# Changing a two-helix binder at the loop-rich face of a PglD N-terminal domain

The target is the PglD N-terminal domain-containing protein from *Lewinella* sp. 4G2. The site poses a mixed chemical problem: greasy side chains lie among loops whose backbone offers many polar groups, and acidic residues sit close by.

Target sequence: MGTNDLNTQPILVGMGGHALVVRELLESLGFSPKGYLDDSSGDDFAEKLPYLGSESSPEIQPLLREHPLCITVGTNAIRARLDEQLSSLGGQILEPIIHPTAYVSDSASLAAGTQVLPQAAVNARSVVGRCVIINTSAIVEHECQIGDYCHLAPGSVLAGNVTLGKSVFVGANASIIQGIKVGEKVIIGAGAVVIRDVPAGATVVGNPARIIKLR

The starting binder is a 91-residue minibinder that meets this site with its first two helices.

Starting binder sequence: MSEAEARRESVRRRARFYRRLLEGKLRELEEAERRYGPDSPEARRARRRYRNAKRYLRQIFRNFYRELYGPGSRPFTTDAEQDAFLRELLS

A model of the two together, with the target as the first chain:
Amino acid sequence: MGTNDLNTQPILVGMGGHALVVRELLESLGFSPKGYLDDSSGDDFAEKLPYLGSESSPEIQPLLREHPLCITVGTNAIRARLDEQLSSLGGQILEPIIHPTAYVSDSASLAAGTQVLPQAAVNARSVVGRCVIINTSAIVEHECQIGDYCHLAPGSVLAGNVTLGKSVFVGANASIIQGIKVGEKVIIGAGAVVIRDVPAGATVVGNPARIIKLR
Amino acid sequence: MSEAEARRESVRRRARFYRRLLEGKLRELEEAERRYGPDSPEARRARRRYRNAKRYLRQIFRNFYRELYGPGSRPFTTDAEQDAFLRELLS
Repeated sequence: MGTNDLNTQPILVGMGGHALVVRELLESLGFSPKGYLDDSSGDDFAEKLPYLGSESSPEIQPLLREHPLCITVGTNAIRARLDEQLSSLGGQILEPIIHPTAYVSDSASLAAGTQVLPQAAVNARSVVGRCVIINTSAIVEHECQIGDYCHLAPGSVLAGNVTLGKSVFVGANASIIQGIKVGEKVIIGAGAVVIRDVPAGATVVGNPARIIKLR
Repeated sequence: MSEAEARRESVRRRARFYRRLLEGKLRELEEAERRYGPDSPEARRARRRYRNAKRYLRQIFRNFYRELYGPGSRPFTTDAEQDAFLRELLS
């Protein structure tokens, strides 16, 4: 395996529970992760994946130029910070990864770093930003626009023409009806049913969803 | 180098890697069929891996097409069209 195989050996950035899911996806697609970056060496959860150092350490900078990065942190703000930090040092984020059981329409587009997990769907003409997590069985219907660093938790559903700002979290089994606009950094609680636009920074819960916090 | 030229060169480098990945999976399938027979468990597993890789990489290559020709462009829909796109891009 020469330098031509750089993309087959991504480096995982952040080694938590979500990283286990993404590691399995990468391996199922034929990648052989090089190792991981984290603030400190992991525990037994790393399961023989080499610890390559802290993402803030200068010793890892040659690795950033040789291996694409897969940021495996579920928390939106942390994932965004890591993408900005490592990209500024010349790191290259891996192309989107799509589980073999997921559906992604030919007319949809996904930016680098986006992860589409098992049984998720991304339908016609939807545009998905950078480093988005579309988690297990999440559904993005037609003509949605999803900002960078969003996380659609398992079983969440966006109906058609939904717009999410950057860093939105859509909780497990939550749903958003057609045409809704959700501002950046909104948190939608698990099981919530969103039937009206949500202003940036809000936390909403319930059916119908209502604001319980506004930052 | 112009922005358009830089974009095309970046896409070429990435597409070359992914084409090689797909070709590798095909070679693994062909070797398994030759060595163990087309109906063997080994060949069936390699065929599954090749089909999965092919479906995944279709999405990636179509993203590359849209990256070059714009988000409203209509990329290829068949294997033959995909091969033609990649051949021209990587020539």

The greasy side chains on the target include Leu6, Phe31, Pro68, Leu94, Ile97 and Ile98, and the nearby acids include Glu95 and Asp106. A binder has to cover the greasy parts without leaving the polar ones unanswered.

All structures here, and all statements about binding, come from a structure prediction model; nothing was measured at the bench. Each variant was compared with the parent sequence, meaning the best design so far. The changes and the old contacts come first, which leaves room to guess the result.

## Arg55→Met/Tyr56→Val

Both residues sit on helix 2. Arg55's side chain hydrogen-bonded to the backbone of the target's Pro100. Tyr56 packed against the target's Leu29, Ile97 and Ile98 and hydrogen-bonded to the backbone of Pro96.

This variant was predicted to bind the target far worse, and the parent sequence was kept. The model found no arrangement it trusted, so there are no new contacts to read. Neither new side chain can hydrogen-bond, and valine is much smaller than tyrosine, which may be why the interface failed.

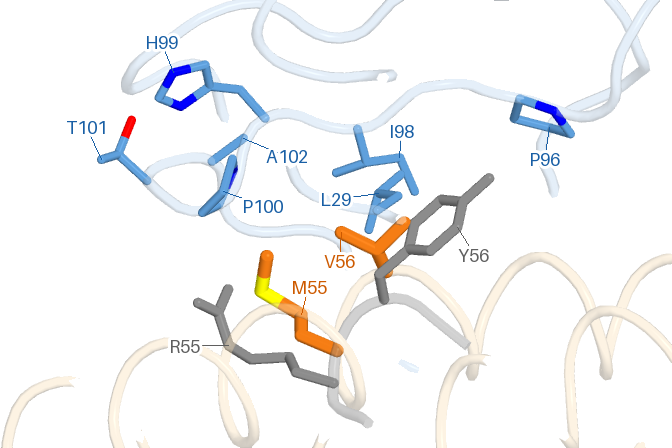
Close-up of Arg55→Met/Tyr56→Val near the target's Leu29, Pro96, Ile98 and Pro100, with old side chains gray, new ones orange and target residues blue. Here and below, any dashes link polar atoms that lie close in one sampled model; the text follows the consensus of the predictions, so the two can differ.

## Tyr56→Met/Gln59→His/Asn63→Ser

Tyr56 came up again, with two helix 2 neighbors. Gln59 packed on the target's Ile98 and Val104 and hydrogen-bonded to the backbone of Val104. Asn63 hydrogen-bonded to the backbone of Leu110.

The predicted consequence for complex formation was a loss, so the parent sequence stayed. Met56 still packed on Leu29 and Ile98 but no longer on Ile97, and its hydrogen bond was gone. His59 kept all of Gln59's contacts, while Ser63 only grazed Leu110. The likely cost lay at positions 56 and 63, where polar contacts disappeared.

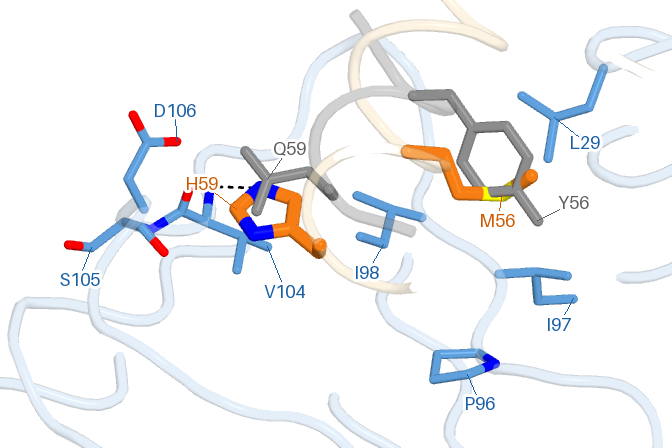
Close-up of Tyr56→Met and Gln59→His beside the target's Leu29, Ile97, Ile98 and Val104.

## Arg55→Tyr/Phe64→Tyr/Arg66→Thr

Arg55 held the backbone of the target's Pro100, and Arg66, farther along helix 2, held that of Asp106. Phe64 packed on the target's Glu95.

Against the target, these changes made for a much worse binder, by prediction, and they were dropped. Again the model could not place the complex reliably. Two positive charges were removed near a site with several acids, which may have contributed, but the variant cannot separate its three changes.

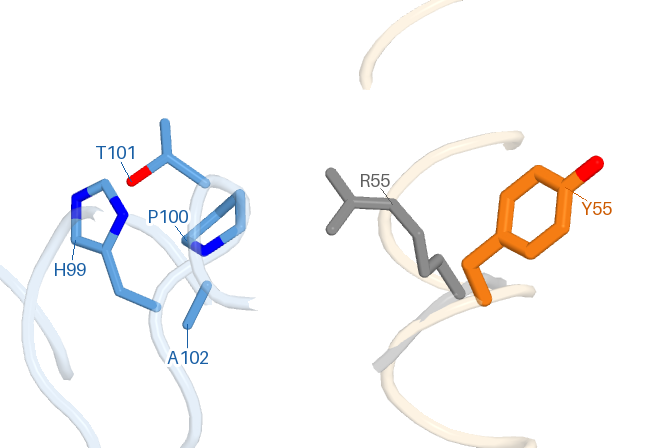
Close-up of Arg55→Tyr, with the variant laid onto the earlier design's pose, near the target's His99, Pro100 and Thr101.

## Arg14→Phe/Phe17→Val/Phe64→Met

On helix 1, Arg14 formed a salt bridge with the target's Glu95, and Phe17 packed on Asn7, Thr8 and Phe31. Phe64, on helix 2, packed on Glu95.

Model output pointed to severely impaired binding, and the parent sequence was retained. No dependable pose emerged. Phenylalanine cannot replace arginine's charge opposite Glu95, and valine offers less surface than phenylalanine; either could have hurt.

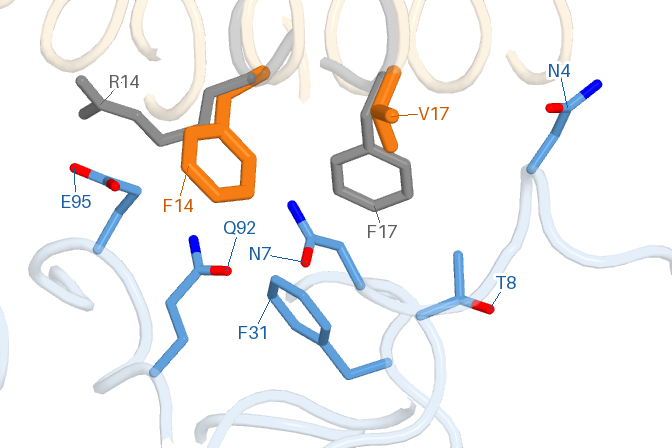
Close-up of Arg14→Phe and Phe17→Val, with the variant laid onto the earlier design's pose, near the target's Thr8, Phe31 and Glu95.

## Arg14→Ala/Phe17→Tyr/Tyr18→Ser

The salt bridge from Arg14 and the packing of Phe17 were at stake once more, along with Tyr18, which packed on the target's Glu95.

This variant, too, was predicted to bind far worse, and it was not carried forward. The model was unsure of the whole arrangement. Alanine, like phenylalanine before it, removes the charge that faced Glu95, a plausible common thread, although position 17 also changed both times.

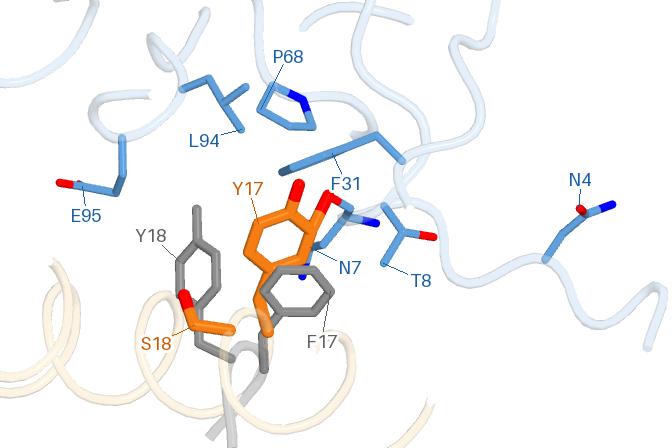
Close-up of Phe17→Tyr and Tyr18→Ser near the target's Thr8, Phe31, Pro68 and Glu95.

## Asn52→Asp/Arg55→Ile/Arg66→Tyr

Three helix 2 positions changed. Asn52 packed on the target's Pro100, Arg55 hydrogen-bonded to the backbone of that same residue, and Arg66 to the backbone of Asp106.

For complex formation, the expected consequence was a loss, and the parent sequence stood. Asp52 made only a faint contact with Pro100, and neither Ile55 nor Tyr66 held any lasting contact. Isoleucine cannot hydrogen-bond through its side chain, which probably explains part of the result.

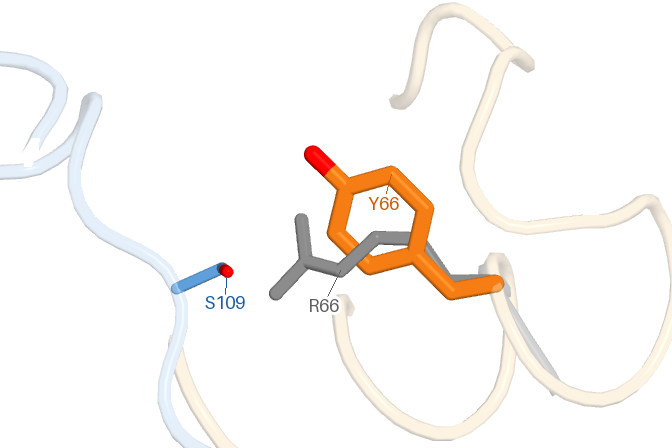
Close-up of Arg66→Tyr near the target's Ser109, with the old binder laid onto the new pose.

## Tyr18→Ala/Arg66→Gln

Tyr18 packed on the target's Glu95, and Arg66 reached the backbone of Asp106.

Against the target, the pair made for a worse binder, according to the model, so neither change was kept. Ala18 touched nothing consistently, and Gln66 only brushed Ser109. Both new side chains are smaller than the ones they replaced, so lost reach is a reasonable inference.

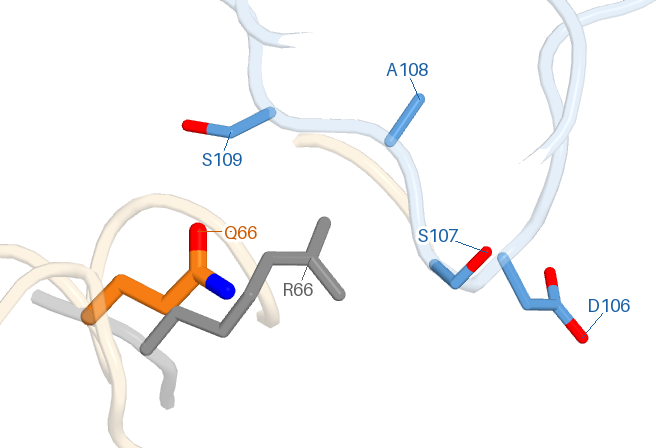
Close-up of Arg66→Gln near the target's Asp106, Ser107, Ala108 and Ser109.

## Tyr56→Ser/Gln59→His

Tyr56 covered the target's Leu29, Ile97 and Ile98 and held the backbone of Pro96. Gln59 packed on Ile98 and Val104 and hydrogen-bonded to the backbone of Val104.

Model output indicated impaired binding, and the parent sequence remained. His59 reproduced every contact of Gln59, but Ser56 kept only a slight touch on Ile98. The small, polar serine is the likelier culprit, since it leaves the greasy patch poorly covered.

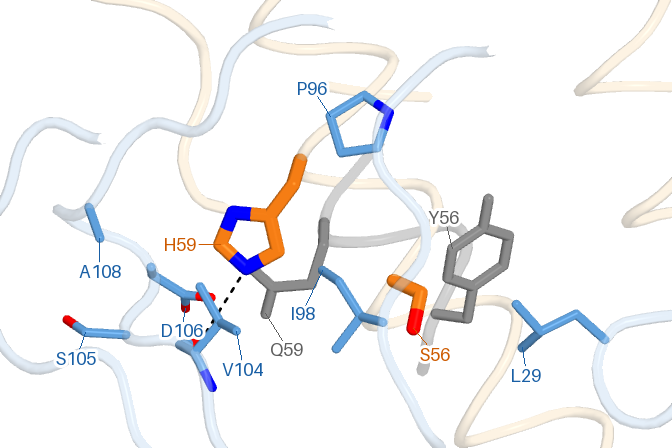
Close-up of Tyr56→Ser and Gln59→His near the target's Leu29, Pro96, Ile98 and Val104.

## Arg49→Ile/Phe64→Leu/Gly72→Asp

Arg49, on helix 2, and Gly72, in a loop, had no steady contact with the target. Phe64 packed on the target's Glu95.

This variant was predicted to bind better, and all three changes were carried forward into a new parent sequence. Ile49 lightly touched the target's Glu27, Ser28, Leu29 and Gly30; Leu64 and Asp72 made no steady contact. Elsewhere, Phe17 now also packed on Leu6, Pro68 and Leu94, while Arg62 lost a hydrogen bond to the backbone of Asp106. The wider greasy contact of Phe17 may account for the gain, but which change brought it about is unknown.

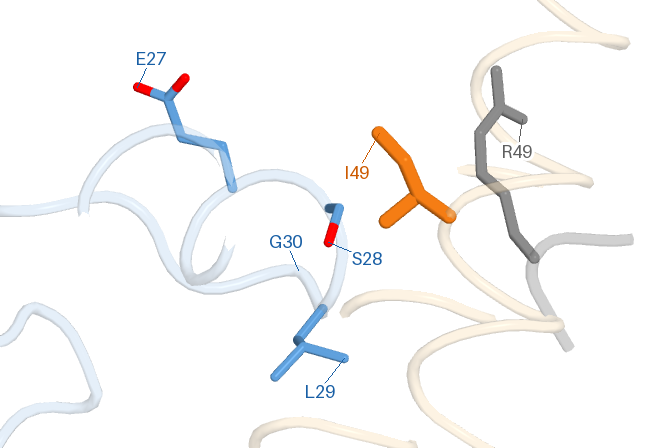
Close-up of Arg49→Ile near the target's Glu27, Ser28, Leu29 and Gly30.

## Arg14→Ala/Leu21→Tyr

In the new parent sequence, Arg14 packed on the target's Glu95 and kept its salt bridge there. Leu21, also on helix 1, packed on Thr8 and Phe31.

The predicted consequence for the complex was a large loss, and both changes were discarded. No trustworthy pose came out. Removing the charge opposite Glu95 is again a likely factor, though the bulkier tyrosine at position 21 may have mattered as well.

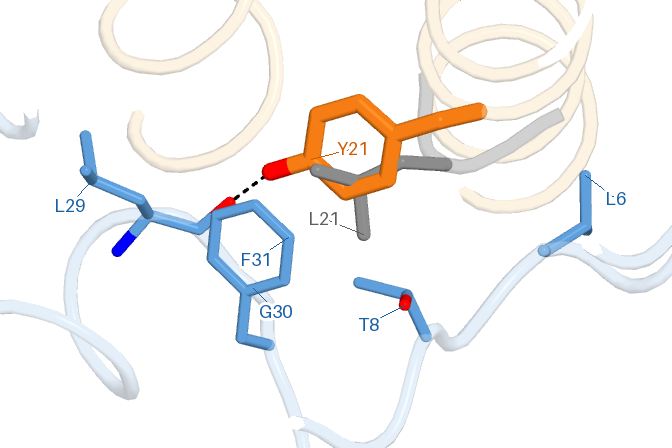
Close-up of Leu21→Tyr near the target's Leu6, Thr8, Leu29 and Phe31.

## Gln59→His/Gln82→Ile

Gln59 hydrogen-bonded to the backbone of the target's Val104. Gln82, on helix 3, had no steady target contact.

Against the target, this pair made for a better binder, as modelled, and both changes joined the parent sequence. His59 packed on Ile98 and Val104 without the hydrogen bond, and Ile82 still touched nothing. An aromatic ring suits those greasy neighbors, but the contacts do not show what Ile82 contributed, so the credit stays shared.

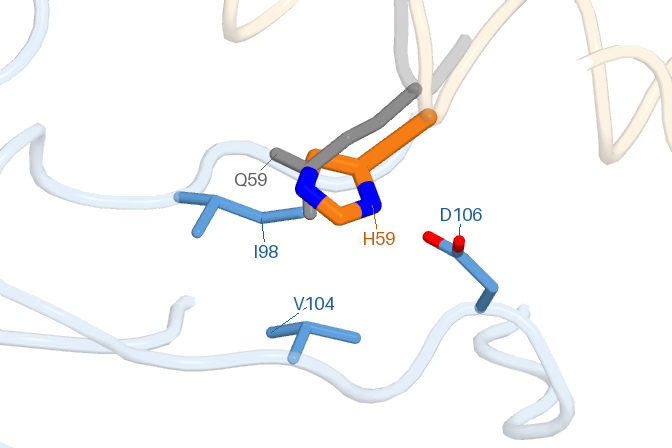
Close-up of Gln59→His near the target's Ile98, Val104 and Asp106.

## Leu21→Asn/Arg62→Tyr

Leu21 packed on the target's Thr8 and Phe31. Arg62, on helix 2, packed on Asp106 and hydrogen-bonded to its backbone.

Model output suggested severely impaired binding, and the parent sequence was unchanged. Asn21 kept Thr8 but lost Phe31, and Tyr62 scarcely reached Asp106. Hydrogen bonds from Arg20 to the backbone of Leu6 and from Arg66 to that of Asp106 vanished too, and the binder's Glu67 came close to the target's Glu95, placing like charges together. Polar asparagine is a poor partner for Phe31, one probable reason among several.

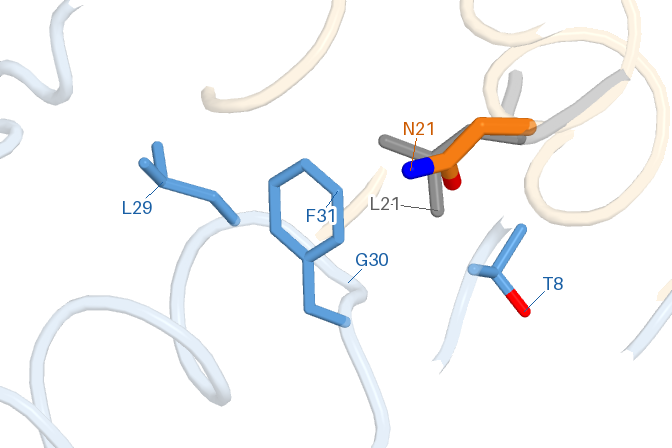
Close-up of Leu21→Asn near the target's Thr8, Leu29, Gly30 and Phe31.

## Phe17→Val/Arg20→Ala/Asn52→Asp

Phe17 now packed on the target's Leu6, Asn7, Thr8, Phe31, Pro68 and Leu94. Arg20 hydrogen-bonded to the backbone of Leu6. Asn52 packed on Pro100 and hydrogen-bonded to the backbone of Ser28.

The model predicted weaker binding for this variant, and it was set aside. Val17 reached only Leu6, Ala20 hardly met Thr8, and Asp52 had no steady contact. Lys25 also let go of Gly30, while His59 regained a hydrogen bond to the backbone of Val104. The simplest inference is that the smaller side chains on helix 1 left greasy surface uncovered.

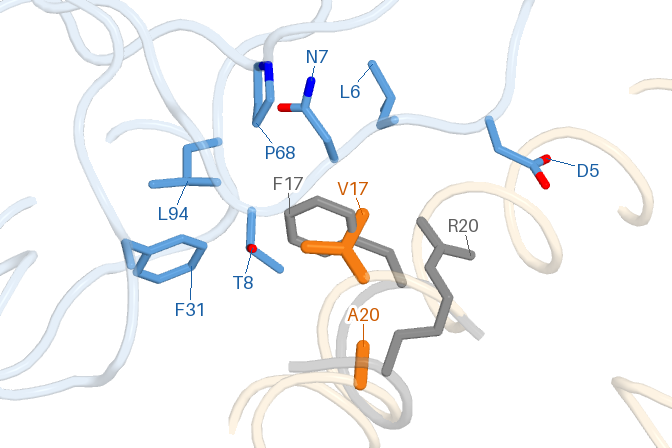
Close-up of Phe17→Val and Arg20→Ala near the target's Leu6, Thr8, Phe31, Pro68 and Leu94.

## Ile49→Val/Asn52→Asp

Ile49 had its light contacts with the target's Glu27, Ser28, Leu29 and Gly30. Asn52 held the backbone of Ser28 and packed on Pro100.

The expected consequence for complex formation was a large loss, and the parent sequence was kept. The binder shifted on the target: Phe17 lost Leu6, Pro68 and Leu94, Val49 touched nothing steadily, and Asp52 only skimmed Pro100. New contacts, including a hydrogen bond from Tyr18 to Glu95, did not make up for this. Aspartate's negative charge may suit this spot less well than asparagine's neutral amide.

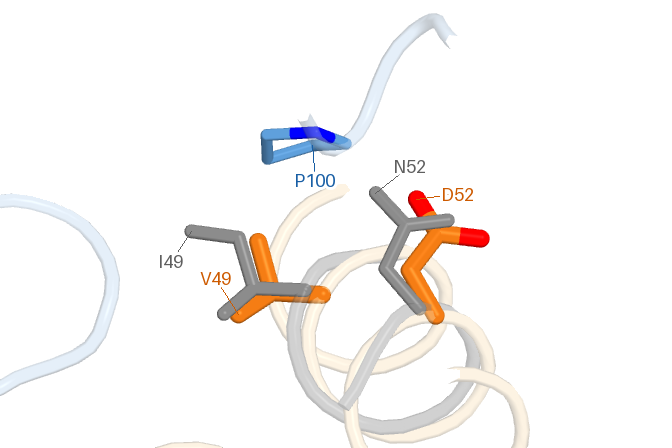
Close-up of Ile49→Val/Asn52→Asp near the target's Pro100, with the old binder laid onto the new pose.

## Arg16→Asn/Arg20→Tyr

Both positions are on helix 1. Arg16 made a marginal contact with the target's Asp5, and Arg20 hydrogen-bonded to the backbone of Leu6.

Against the target, the changes made for a worse binder, in the model's estimate, and were not adopted. Tyr20 did find partners, packing on Asn4 and Asp5 and hydrogen-bonding to Asp5, while Asn16 just met Asn4. Yet Phe17 lost Leu6, Pro68 and Leu94. The new polar contacts probably did not repay that lost greasy packing.

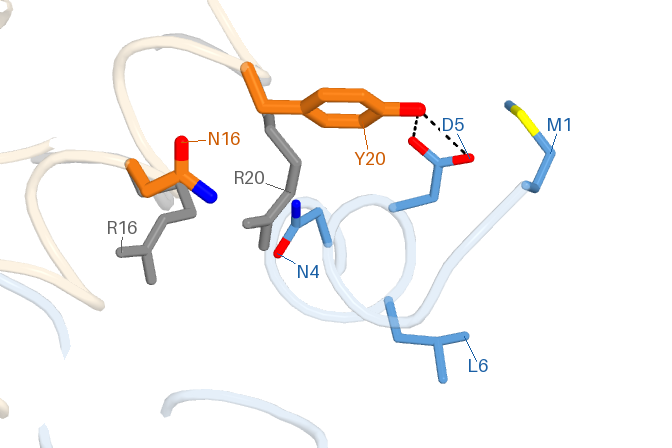
Close-up of Arg16→Asn and Arg20→Tyr near the target's Met1, Asn4, Asp5 and Leu6.

## Asn52→Gln/Arg66→His

Asn52 linked to the backbone of the target's Ser28 and packed on Pro100. Arg66 hydrogen-bonded to the backbone of Asp106.

Model output again indicated impaired binding, and the parent sequence stayed in place. Gln52 packed on Pro100 and hydrogen-bonded to its backbone instead of Ser28's, and His66 had no steady partner. The pose moved, and Phe17 lost the same three greasy contacts, despite a new hydrogen bond from Tyr18 to Glu95. Glutamine's extra length may have redirected the hydrogen bond.

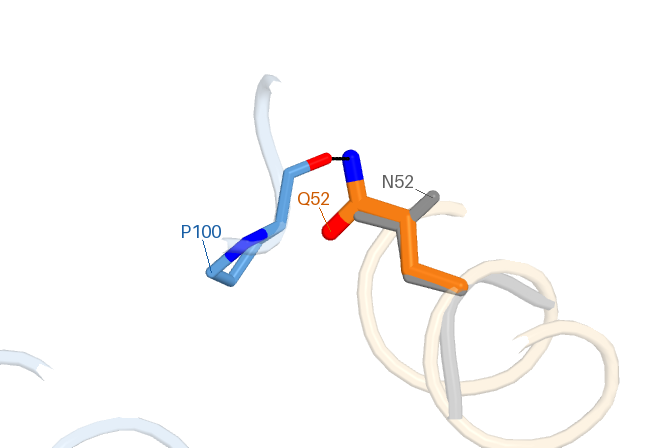
Close-up of Asn52→Gln near the target's Pro100, with the old binder laid onto the new pose.

## Arg20→Gln/Ile49→Ser

Arg20 held the backbone of the target's Leu6, and Ile49 lay lightly against the stretch from Glu27 to Gly30.

This variant was predicted to bind far worse, and neither change was kept. Gln20 and Ser49 both lacked steady contacts, the pose shifted, and Phe17 once more lost Leu6, Pro68 and Leu94. Glutamine is shorter than arginine and uncharged, so it may simply not have replaced that anchor.

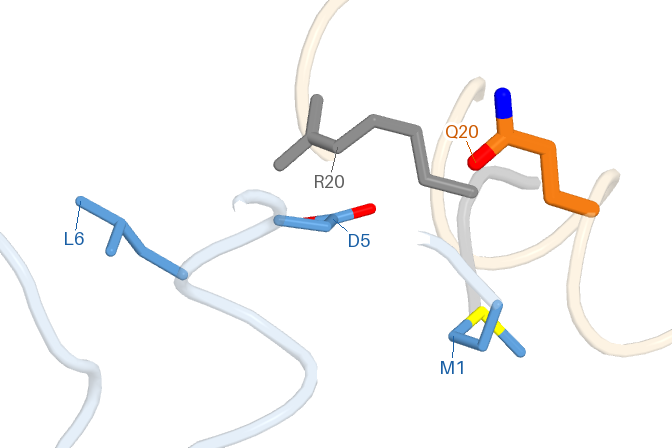
Close-up of Arg20→Gln near the target's Met1, Asp5 and Leu6.

## Leu21→His/Ala53→Leu

Leu21 packed on the target's Thr8 and Phe31. Ala53, on helix 2, made slight contact with Leu29.

For complex formation, the predicted consequence was a gain, and both changes entered the parent sequence. His21 packed on Thr8, Gly30 and Phe31 and hydrogen-bonded to the backbone of Leu29; Leu53 touched Leu29 as lightly as alanine had. Arg66 added a hydrogen bond to the backbone of Ala108, while Phe17 lost Asn7 and Tyr56 lost Phe31. Histidine can both pack against greasy surface and hydrogen-bond, which probably helped, though Leu53 was never tested apart from it.

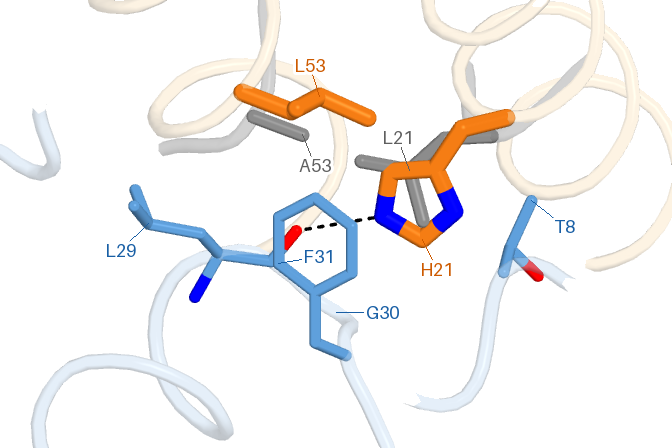
Close-up of Leu21→His and Ala53→Leu near the target's Thr8, Leu29, Gly30 and Phe31.

## The resulting design

This last variant was the best overall, and its predicted binding was far better than the starting binder's. It carries Leu21→His, Arg49→Ile, Ala53→Leu, Gln59→His, Phe64→Leu, Gly72→Asp and Gln82→Ile.

Final binder sequence: MSEAEARRESVRRRARFYRRHLEGKLRELEEAERRYGPDSPEARRARRIYRNLKRYLRHIFRNLYRELYGPDSRPFTTDAEIDAFLRELLS

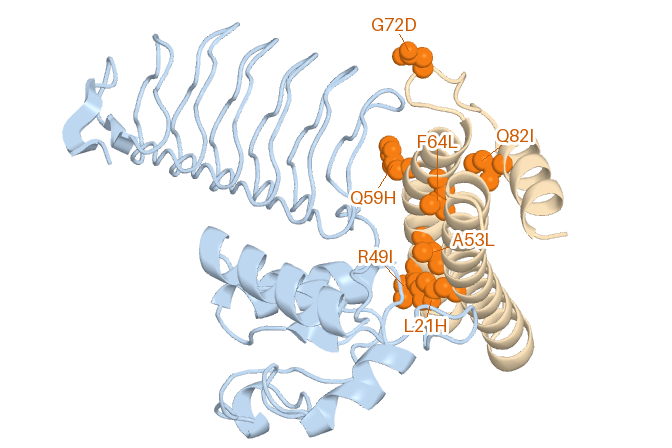
The whole final complex, with the target pale blue, the binder pale orange and the side chains that differ from the start shown as orange spheres.

## What this target wants from a binder

The predictions favor a large aromatic side chain at two greasy centers. Phe17 covers Leu6, Phe31, Pro68 and Leu94, and Tyr56 covers Leu29, Ile97 and Ile98 while holding the backbone of Pro96. Smaller or more flexible replacements at 56 always came with worse predictions, as did valine or tyrosine at 17.

They also favor arginine where the target is acidic or shows its backbone. Arg14 pairs with Glu95, and every variant without it lost a reliable pose. Arg20, Arg55, Arg62 and Arg66 reach the loops, and no substitute at these positions appeared in a better variant. Asn52 likewise did better than aspartate or glutamine. These changes always came in company, so the weight of each remains uncertain.

Histidine looks promising at 21 and 59, beside greasy surface with backbone nearby. The evidence at 59 is mixed, since histidine there also appeared in two worse variants that altered Tyr56. At 49, isoleucine is favored over valine or serine, again only in combination.

What to avoid, then, is shrinking the aromatic centers, removing positive charge near Glu95 and Asp106, and judging a change by its own new contacts alone: several variants gained a hydrogen bond while Phe17 lost its greasy footing, and were predicted to bind worse.